# Substitutions in a minibinder for a Venturia UBC core domain

The target was a UBC core domain-containing protein from Venturia.

Target sequence: MTDPFTAINKEVRTFQIAPPQHISAHPISLYTNPYLWTATITGPPNSPYAGGKFNLTLRLPEDYPTSAPDIRFETKIYHPNVNARGEVGMGTRMGLLTSFEVSKVLMVVYEVLIMPEVEDAVEKGVAEVYEEDLAEFEKVAGLWTRRFAMG

Starting binder sequence: MSRRRRSRARLRKMIERFITLLNTMDDADAAEAFQLNFARLYEYSEEAGLDPKFLARLERMFRRRRERGEPITRDEVIEILEEMLEELRAS

Backbone model:
Amino acid sequence: MTDPFTAINKEVRTFQIAPPQHISAHPISLYTNPYLWTATITGPPNSPYAGGKFNLTLRLPEDYPTSAPDIRFETKIYHPNVNARGEVGMGTRMGLLTSFEVSKVLMVVYEVLIMPEVEDAVEKGVAEVYEEDLAEFEKVAGLWTRRFAMG
Amino acid sequence: MSRRRRSRARLRKMIERFITLLNTMDDADAAEAFQLNFARLYEYSEEAGLDPKFLARLERMFRRRRERGEPITRDEVIEILEEMLEELRAS
């Protein structure tokens, strides 16, 4: 019943009609490759990311939405769960989903921005600062947001 | 300073931001977001030494409502989260 292309078109409509707040997404080219998406997350309010716009790329799997997409931040961000290549470590939180629609996956990313998953950290140095010196963490994350995410 | 004091500061910021997020959602989306983040909130609450009564009350509320087919409202979730913030500030 729900083949990947049908599920993809449903999510395209979701983002056109009723997108989650702070999140936008669409296929880069629906007609040539509907499995490659671009997304923008607006930084959570009252966080060091506030006012930032973070671009991501998602590569949807062949069995979409059964398996999780490959996610990459294209905008540089100071966060325990995102490394310098933009790769994300959020497997524990993603594992709680029963299906991986783009909107649900991006909401997980947003939630991890406000509630880091230290067990899945891919930047151990950043995770240590987060755990040991929250003020320094928030200062550096805010500096990176102003430098890289507000342009 | 103490590990518990640092954990409480982090938890306070997490809860504040989570409440802000929930306020952008309708009841169904907010209840789902809470359920998906319950284990993480529970772990951070244990690290912070927070009284388990708050999350235990929410867990019971979700269970009772599920059994009766009654939805939990966003505001009910937020109310308990705000009580957690009050407890964190009181110490």
């Amino acid at each position: 019943m729900t083949d990947p292309f049908t599920a993809i078109n449903k999510e395209v409509r979701t983002f056109q009609i009723a997108p989650p707040q702070h999140i936008s997404a669409h296929p880069i080219s629906l007609y040539t490759n509907p499995y490659l998406w671009t997304a923008t997350i607006t930084g959570p309010p009252n966080s060091p990311y506030a006012g930032g716009k973070f671009n991501l790329t998602l590569r949807l799997p062949e069995d979409y939405p059964t398996s999780a997409p490959d996610i990459r931040f294209e905008t540089k961000i100071y966060h325990p769960n995102v490394n310098a290549r933009g790769e994300v470590g959020m497997g524990t939180r993603m594992g709680l989903l029963t299906s991986f629609e783009v909107s649900k996956v991006l909401m997980v990313v947003y939630e991890v921005l406000i509630m880091p998953e230290v067990e899945d950290a891919v930047e151990k140095g950043v995770a240590e600062v987060y755990e040991e010196d929250l003020a320094e963490f928030e200062k550096v994350a805010g500096l990176w947001t102003r430098r890289f995410a507000m342009g | 300073m103490s590990r518990r004091r640092r954990s409480r500061a982090r938890l306070r910021k997490m809860i504040e931001r989570f409440i802000t997020l929930l306020n952008t959602m309708d009841d169904a989306d907010a209840a789902e977001a809470f359920q998906l983040n319950f284990a993480r909130l529970y772990e951070y609450s244990e690290e912070a030494g927070l009284d388990p009564k708050f999350l235990a009350r929410l867990e019971r509320m979700f269970r009772r409502r599920r059994e009766r087919g009654e939805p939990i409202t966003r505001d009910e979730v937020i109310e308990i989260l705000e009580e957690m913030l009050e407890e964190l500030r009181a110490s």

All structures and binding outcomes here were predicted by computation, not measured.

## Nonpolar side chains on the binder's first two helices

The first trial introduced Leu21→Asp/Leu41→Phe. Benchmarked against the starting design, the variant ranked far lower for predicted binding and was dropped. On the binder's first helix, Leu21 had rested against the target's Tyr110 and Ile114, while Leu41, on the second, had only grazed the target's Met115. Neither replacement held a steady contact, and the binder sat differently. The cost of burying a charged aspartate against nonpolar surface was a plausible cause, although the bulkier Phe41 may have contributed.

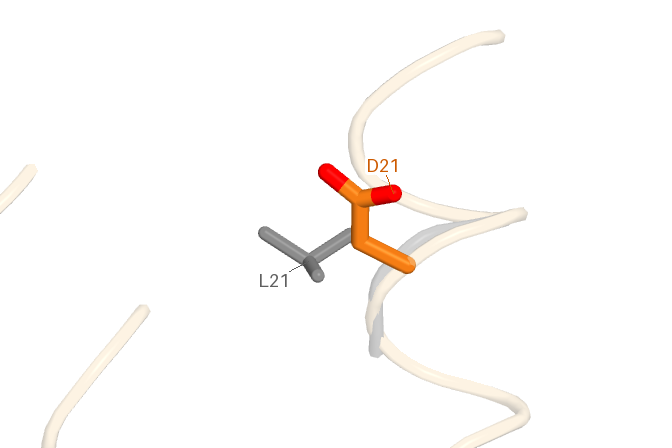
Leu21→Asp with the old binder laid onto the new pose, old side chain gray and new orange; target residues, otherwise blue, are too distant to be drawn. Throughout, dashed lines are the polar contacts of just the one model drawn; a bond that most other predictions lack is treated as absent in the text.

Once Met14→Ser/Leu36→Arg was introduced, the predicted interaction strengthened, and this variant became the working design. Ser14 kept methionine's contact with the target's Met115 but gave up the target's Tyr130, which now hydrogen-bonded to binder Tyr44. On the second helix, Leu36 had lain against the target's Leu96 and Leu97. Arg36 still touched Leu96 and added a salt bridge to the target's Glu111. Arginine's hydrocarbon stem and charged tip seemed suited to this mixed surface, but either substitution could have supplied the gain.

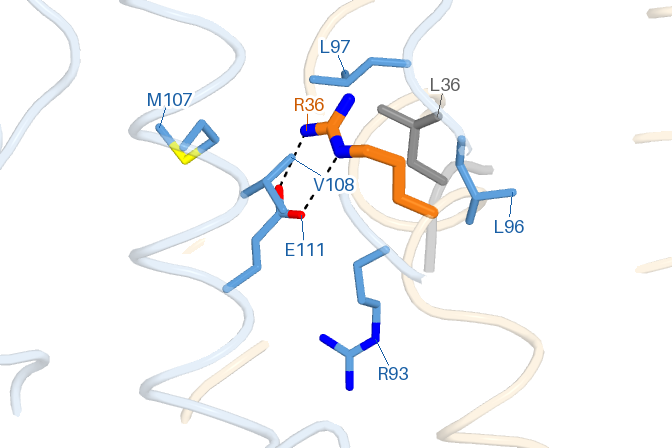
Leu36→Arg among the target's Leu96, Leu97 and Glu111.

The next pair, Ser14→Thr/Leu41→Ile, left predicted binding about as it was, so the working design stood. Thr14 touched the target's Met115 as serine had, and Ile41 leaned more fully on that methionine than leucine had. These conservative exchanges were apparently tolerated without adding much.

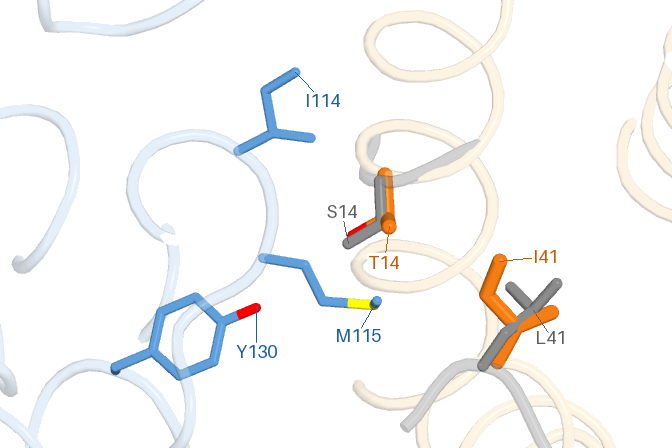
Ser14→Thr/Leu41→Ile near the target's Ile114, Met115 and Tyr130.

## Arginines along the first helix

Judged against the working design, the Arg17→His/Phe18→Val variant had a far looser predicted hold and was set aside. Binder Arg17 had lain along the target's Asn46, Ser47 and Ile114, hydrogen-bonding to the Asn46 backbone and forming a salt bridge with Glu138. The shorter, mostly neutral histidine retained only Ser47 and Ile114. Position 18 was marginal throughout, with Phe18 brushing the target's Ile114 and Val18 its Met115, so arginine's lost polar bonds were the likelier explanation.

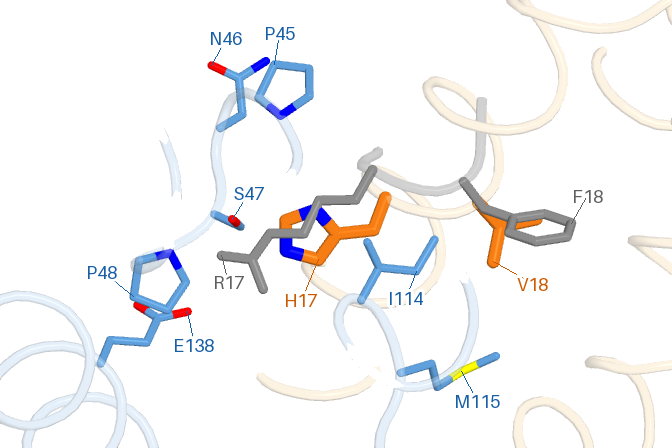
Arg17→His/Phe18→Val with the target's Asn46, Ser47, Ile114, Met115 and Glu138.

The Arg10→Lys/Ala33→Lys variant ranked far below the working design for predicted binding and was discarded. Binder Arg10 had lain against the target's Tyr130 and hydrogen-bonded to the Glu131 backbone, while Ala33, on the second helix, had just reached the target's Glu111. The variant could not be placed reliably, leaving no new contacts to interpret. Lysine lacks arginine's flat, hydrogen-bonding guanidinium group, but crowding at position 33 was also possible.

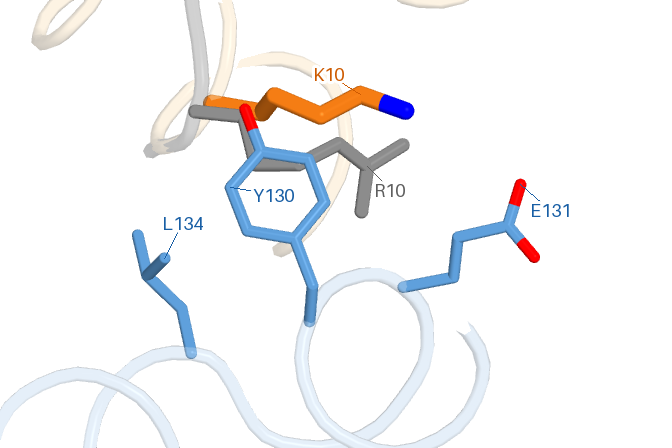
Arg10→Lys, laid onto the earlier design's pose, beside the target's Tyr130, Glu131 and Leu134.

With Arg17→Leu/Ala33→Tyr in place, the modelled interaction weakened sharply, and the pair was not kept. Leu17 still touched the target's Asn46, Ser47 and Ile114, but could form neither the backbone hydrogen bond nor the salt bridge. Tyr33 pressed on the target's Glu111, while binder Thr20 and Met25 lost the target's Pro45 and Met107, respectively. Nonpolar contact alone appeared insufficient at position 17, though enlarging Ala33 again clouded the comparison.

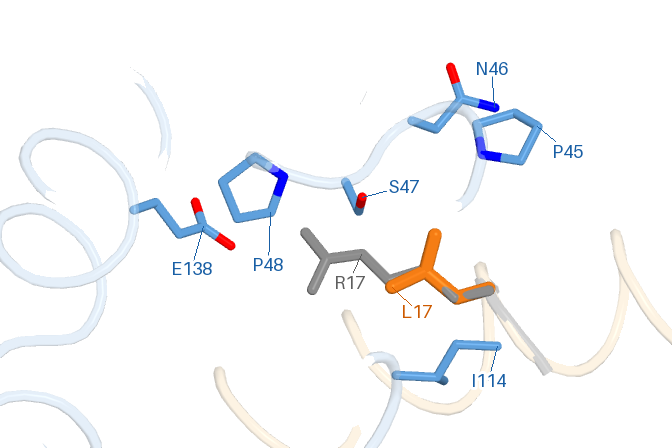
Arg17→Leu near the target's Asn46, Ser47, Ile114 and Glu138.

Arg10→Leu/Leu41→Arg in the binder weakened predicted binding and was also left behind. Leu10 lay against the target's Tyr130 and Leu134 but could not hydrogen-bond to the Glu131 backbone. Arg41 gained a salt bridge to the target's Glu117, yet approached the like-charged target residue Arg93, and binder Arg40 lost contact with the target's Met115. The new bridge apparently did not repay these costs.

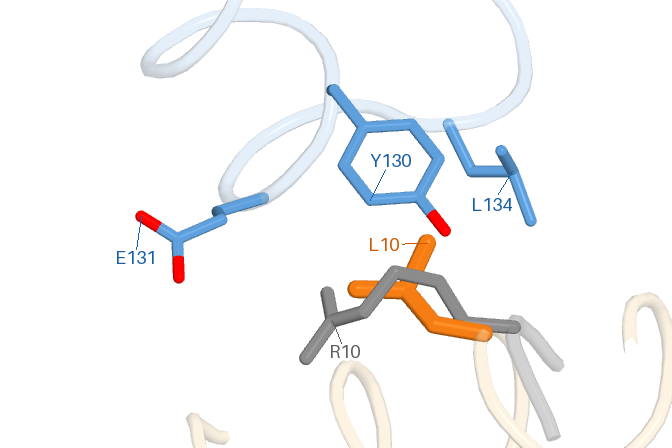
Arg10→Leu beside the target's Tyr130, Glu131 and Leu134.

## The polar edges of the interface

The predicted hold of the Glu43→Leu/Tyr44→Phe variant was about as firm as that of the working design, which was retained. On the second helix, Leu43 removed a like-charge pairing with the target's Glu119 but found no steady partner. Phe44 touched the target's Met115 and Tyr130, without tyrosine's hydrogen bonds to Tyr130 and the Pro116 backbone. Either those bonds mattered little or relieving the repulsion offset their loss.

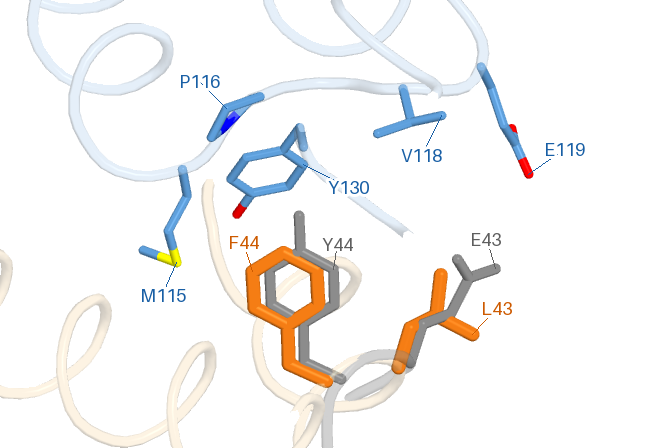
Glu43→Leu/Tyr44→Phe with the target's Met115, Pro116, Glu119 and Tyr130.

Benchmarked against the working design, Arg10→His/Lys13→His/Arg17→Gly ranked lower for predicted binding and was not adopted. His10 hydrogen-bonded to the backbone of the target's Tyr130 instead of Glu131. His13, like lysine, touched the target's Leu134, and it hydrogen-bonded to Glu138. Gly17 barely reached the target's Asn46 and Ile114, but binder Thr20 gained a hydrogen bond to Asn46. These substitute bonds may have softened the loss of both arginines.

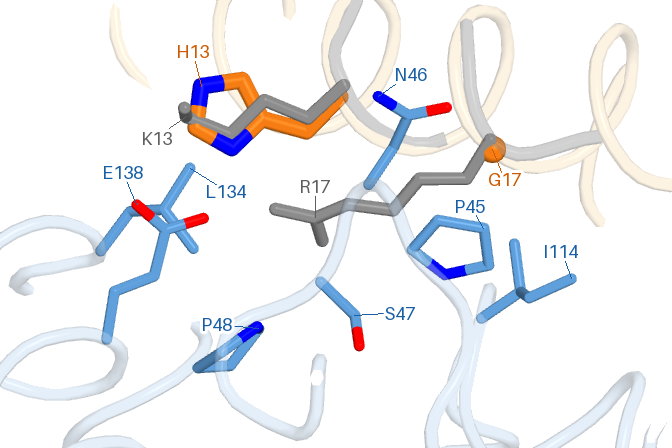
Lys13→His and Arg17→Gly near the target's Asn46, Ile114, Leu134 and Glu138.

Once Arg17→Glu/Arg36→Lys was introduced, the predicted interaction weakened greatly, and the working design stayed. No trustworthy binding arrangement emerged. In the previous arrangement, Glu17 would have faced the target's Glu138, turning attraction into repulsion. Lys36 preserved the charge that had paired with the target's Glu111, making position 17 the stronger suspect.

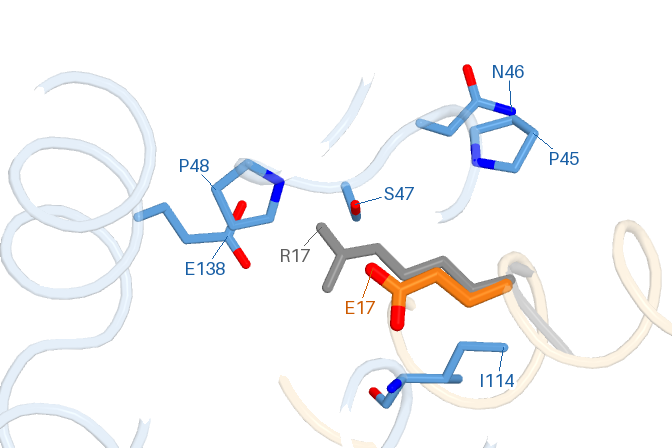
Arg17→Glu, laid onto the earlier design's pose, near the target's Asn46, Ile114 and Glu138.

Arg6→Lys/Arg36→Trp/Tyr44→Leu greatly weakened predicted binding and was not carried forward. On the first helix, Lys6 kept arginine's contact with the target's Glu132 and added a salt bridge. Trp36 covered the target's Leu96 and Leu97 but forfeited the bridge to Glu111. Leu44 lost tyrosine's hydrogen bonds and scarcely touched the target's Met115. The losses on the second helix probably outweighed any gain on the first.

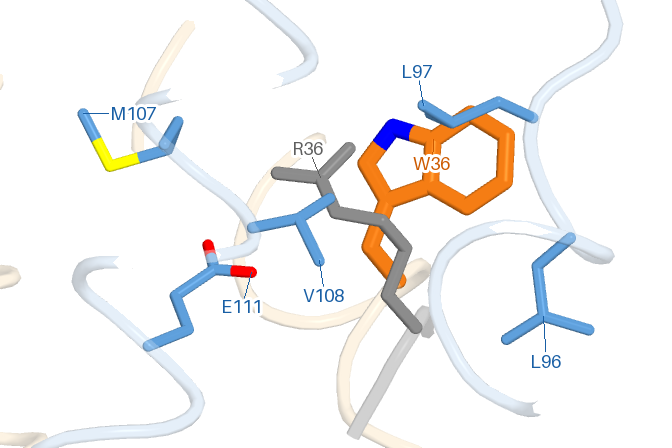
Arg36→Trp among the target's Leu96, Leu97 and Glu111.

Judged against the working design, the predicted hold of Ser14→Asp/Arg40→Lys/Tyr44→Arg was essentially unchanged, and the variant was not taken up. Asp14 still touched the target's Met115. Like arginine, Lys40 touched Met115 and formed a salt bridge with the target's Glu117. Arg44 lay against the target's Tyr130 without tyrosine's hydrogen bonds. This edge seemed to accept several polar side chains, although opposing effects could have cancelled.

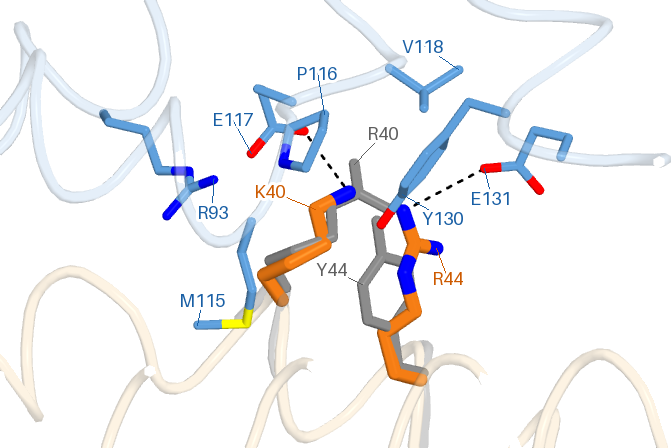
Arg40→Lys/Tyr44→Arg with the target's Arg93, Met115, Glu117 and Tyr130.

## The patch around the target's Ile114 and its flanks

The Leu21→Arg/Tyr44→Phe variant ranked far lower than the working design for predicted binding and was dropped. Binder Leu21 had nestled among the target's Met107, Tyr110 and Ile114. Arg21 kept only Ile114, hydrogen-bonding to its backbone, and the binder shifted, leaving Phe44 without a steady contact. Since Phe44 had been tolerated alongside Leu43, a charge in this nonpolar patch was the more likely problem.

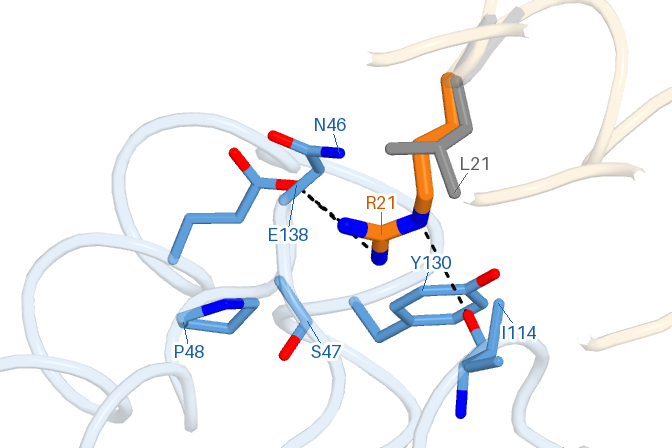
Leu21→Arg, with the old binder laid onto the new pose, near the target's Asn46, Ile114 and Tyr130.

After Arg6→Thr/Ser14→Asp/Arg36→Gly was introduced, the computed interaction weakened, so the working design remained. Thr6 lost the target's Glu132 and merely brushed Glu131. Asp14 kept the target's Met115 and hydrogen-bonded to Tyr130 as binder Tyr44 lost its own bond there. Gly36 gave up the salt bridge to the target's Glu111. Because Asp14 had appeared earlier without net harm, the two missing arginines probably mattered more.

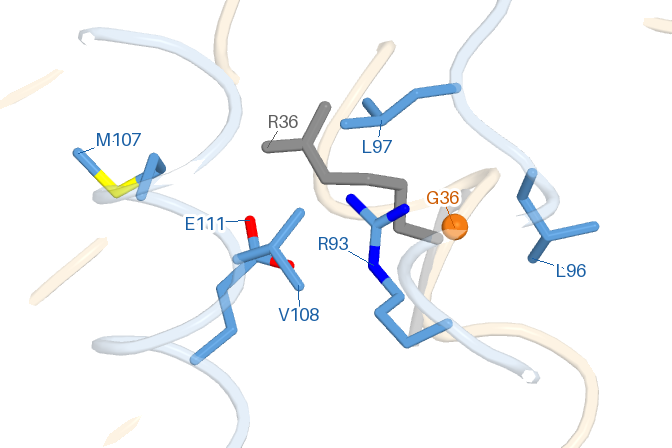
Arg36→Gly near the target's Arg93, Leu96 and Glu111.

Lys13→Arg/Asn37→Thr left predicted binding roughly as it was and did not replace the working design. Arg13 kept lysine's contacts with the target's Leu134 and Glu138, adding a salt bridge to the latter. On the second helix, Thr37 lost asparagine's hydrogen bonds to the target's Arg93 and Glu111. Gain and loss may have balanced, or both may have been small.

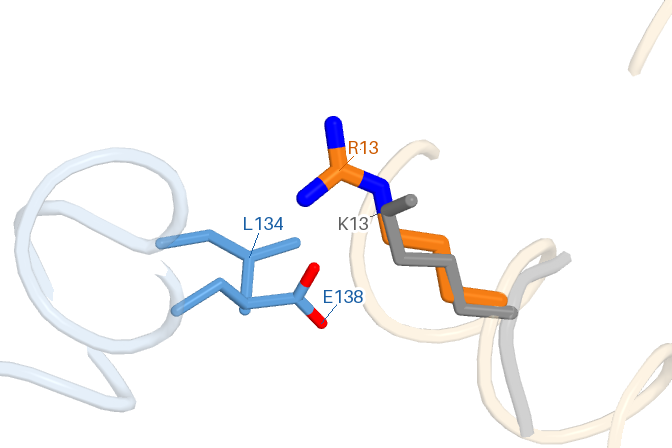
Lys13→Arg beside the target's Leu134 and Glu138.

Judged against the working design, the Phe18→Tyr/Arg40→Lys/Tyr44→Arg variant had a firmer predicted hold, and it became the new working design. Tyr18 settled against the target's Ile114, which phenylalanine had only brushed, and binder Ser14 gained a hydrogen bond to that residue's backbone. Lys40 kept the target's Met115 and the Glu117 salt bridge without the like-charge approach to Arg93. Arg44 touched the target's Met115 and hydrogen-bonded to Tyr130, but not to Pro116. Lys40 and Arg44 had brought no net gain alongside Asp14, so Tyr18 may have helped, or Asp14 may have masked their benefit.

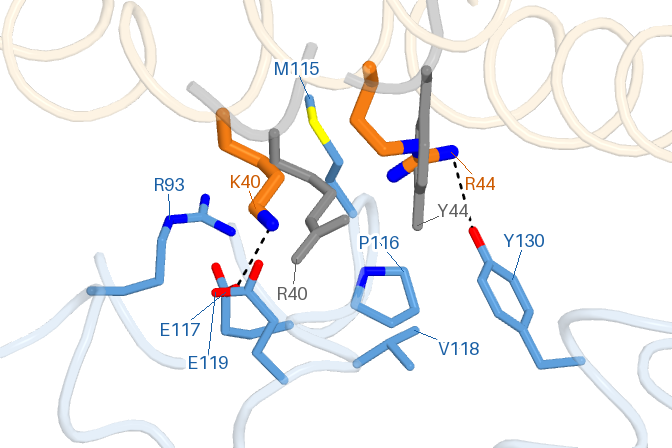
Arg40→Lys/Tyr44→Arg with the target's Arg93, Met115, Glu117 and Tyr130.

Benchmarked against this working design, Thr24→Ser/Ile80→Val ranked about equally for predicted binding and was not kept. Ser24, on the first helix, touched the target's Gln21 as threonine had, suggesting that the methyl group was dispensable. On the fourth helix, neither Ile80 nor Val80 steadily contacted the target.

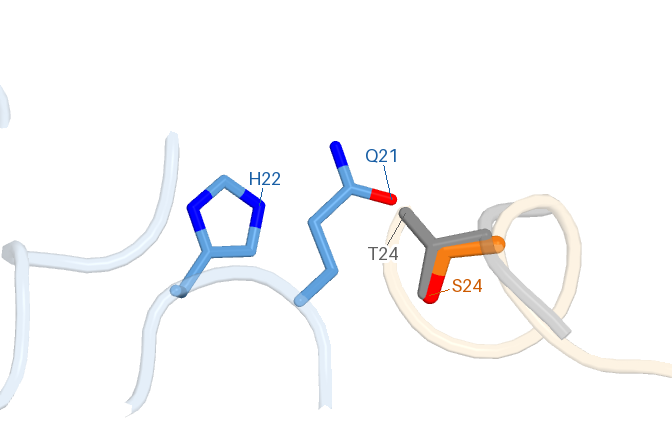
Thr24→Ser beside the target's Gln21 and His22.

## What the target wants from a binder

The best design overall carried Met14→Ser/Phe18→Tyr/Leu36→Arg/Arg40→Lys/Tyr44→Arg. Its interface was modelled with confidence, and its predicted binding exceeded that of the starting design.

Final binder sequence: MSRRRRSRARLRKSIERYITLLNTMDDADAAEAFQRNFAKLYERSEEAGLDPKFLARLERMFRRRRERGEPITRDEVIEILEEMLEELRAS

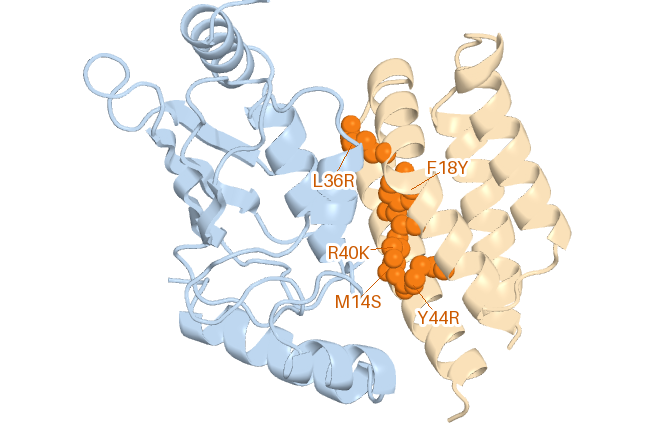
The whole final complex, with the target pale blue, the binder pale orange and side chains that differ from the start as orange spheres.

The predictions favored a nonpolar center ringed by basic side chains. In the center, binder Leu21 covered the target's Met107, Tyr110 and Ile114, with Tyr18 alongside. Around it, they favored arginine at binder position 17 for the target's Asn46 backbone and Glu138, at position 10 for Tyr130 and the Glu131 backbone, and at position 36 for Glu111. Every variant that replaced one of these arginines fared worse, though always with other substitutions present.

Near the target's Met115, the predictions favored a small polar residue at binder position 14, a positive charge at 40 to meet the target's Glu117, and arginine or an aromatic ring at 44 to reach its Tyr130. Binder positions 13, 24, 37 and 43 appeared more forgiving. The predictions argued against either charge at position 21, against an acidic or shortened side chain at 17 and, less certainly, against bulk at 33.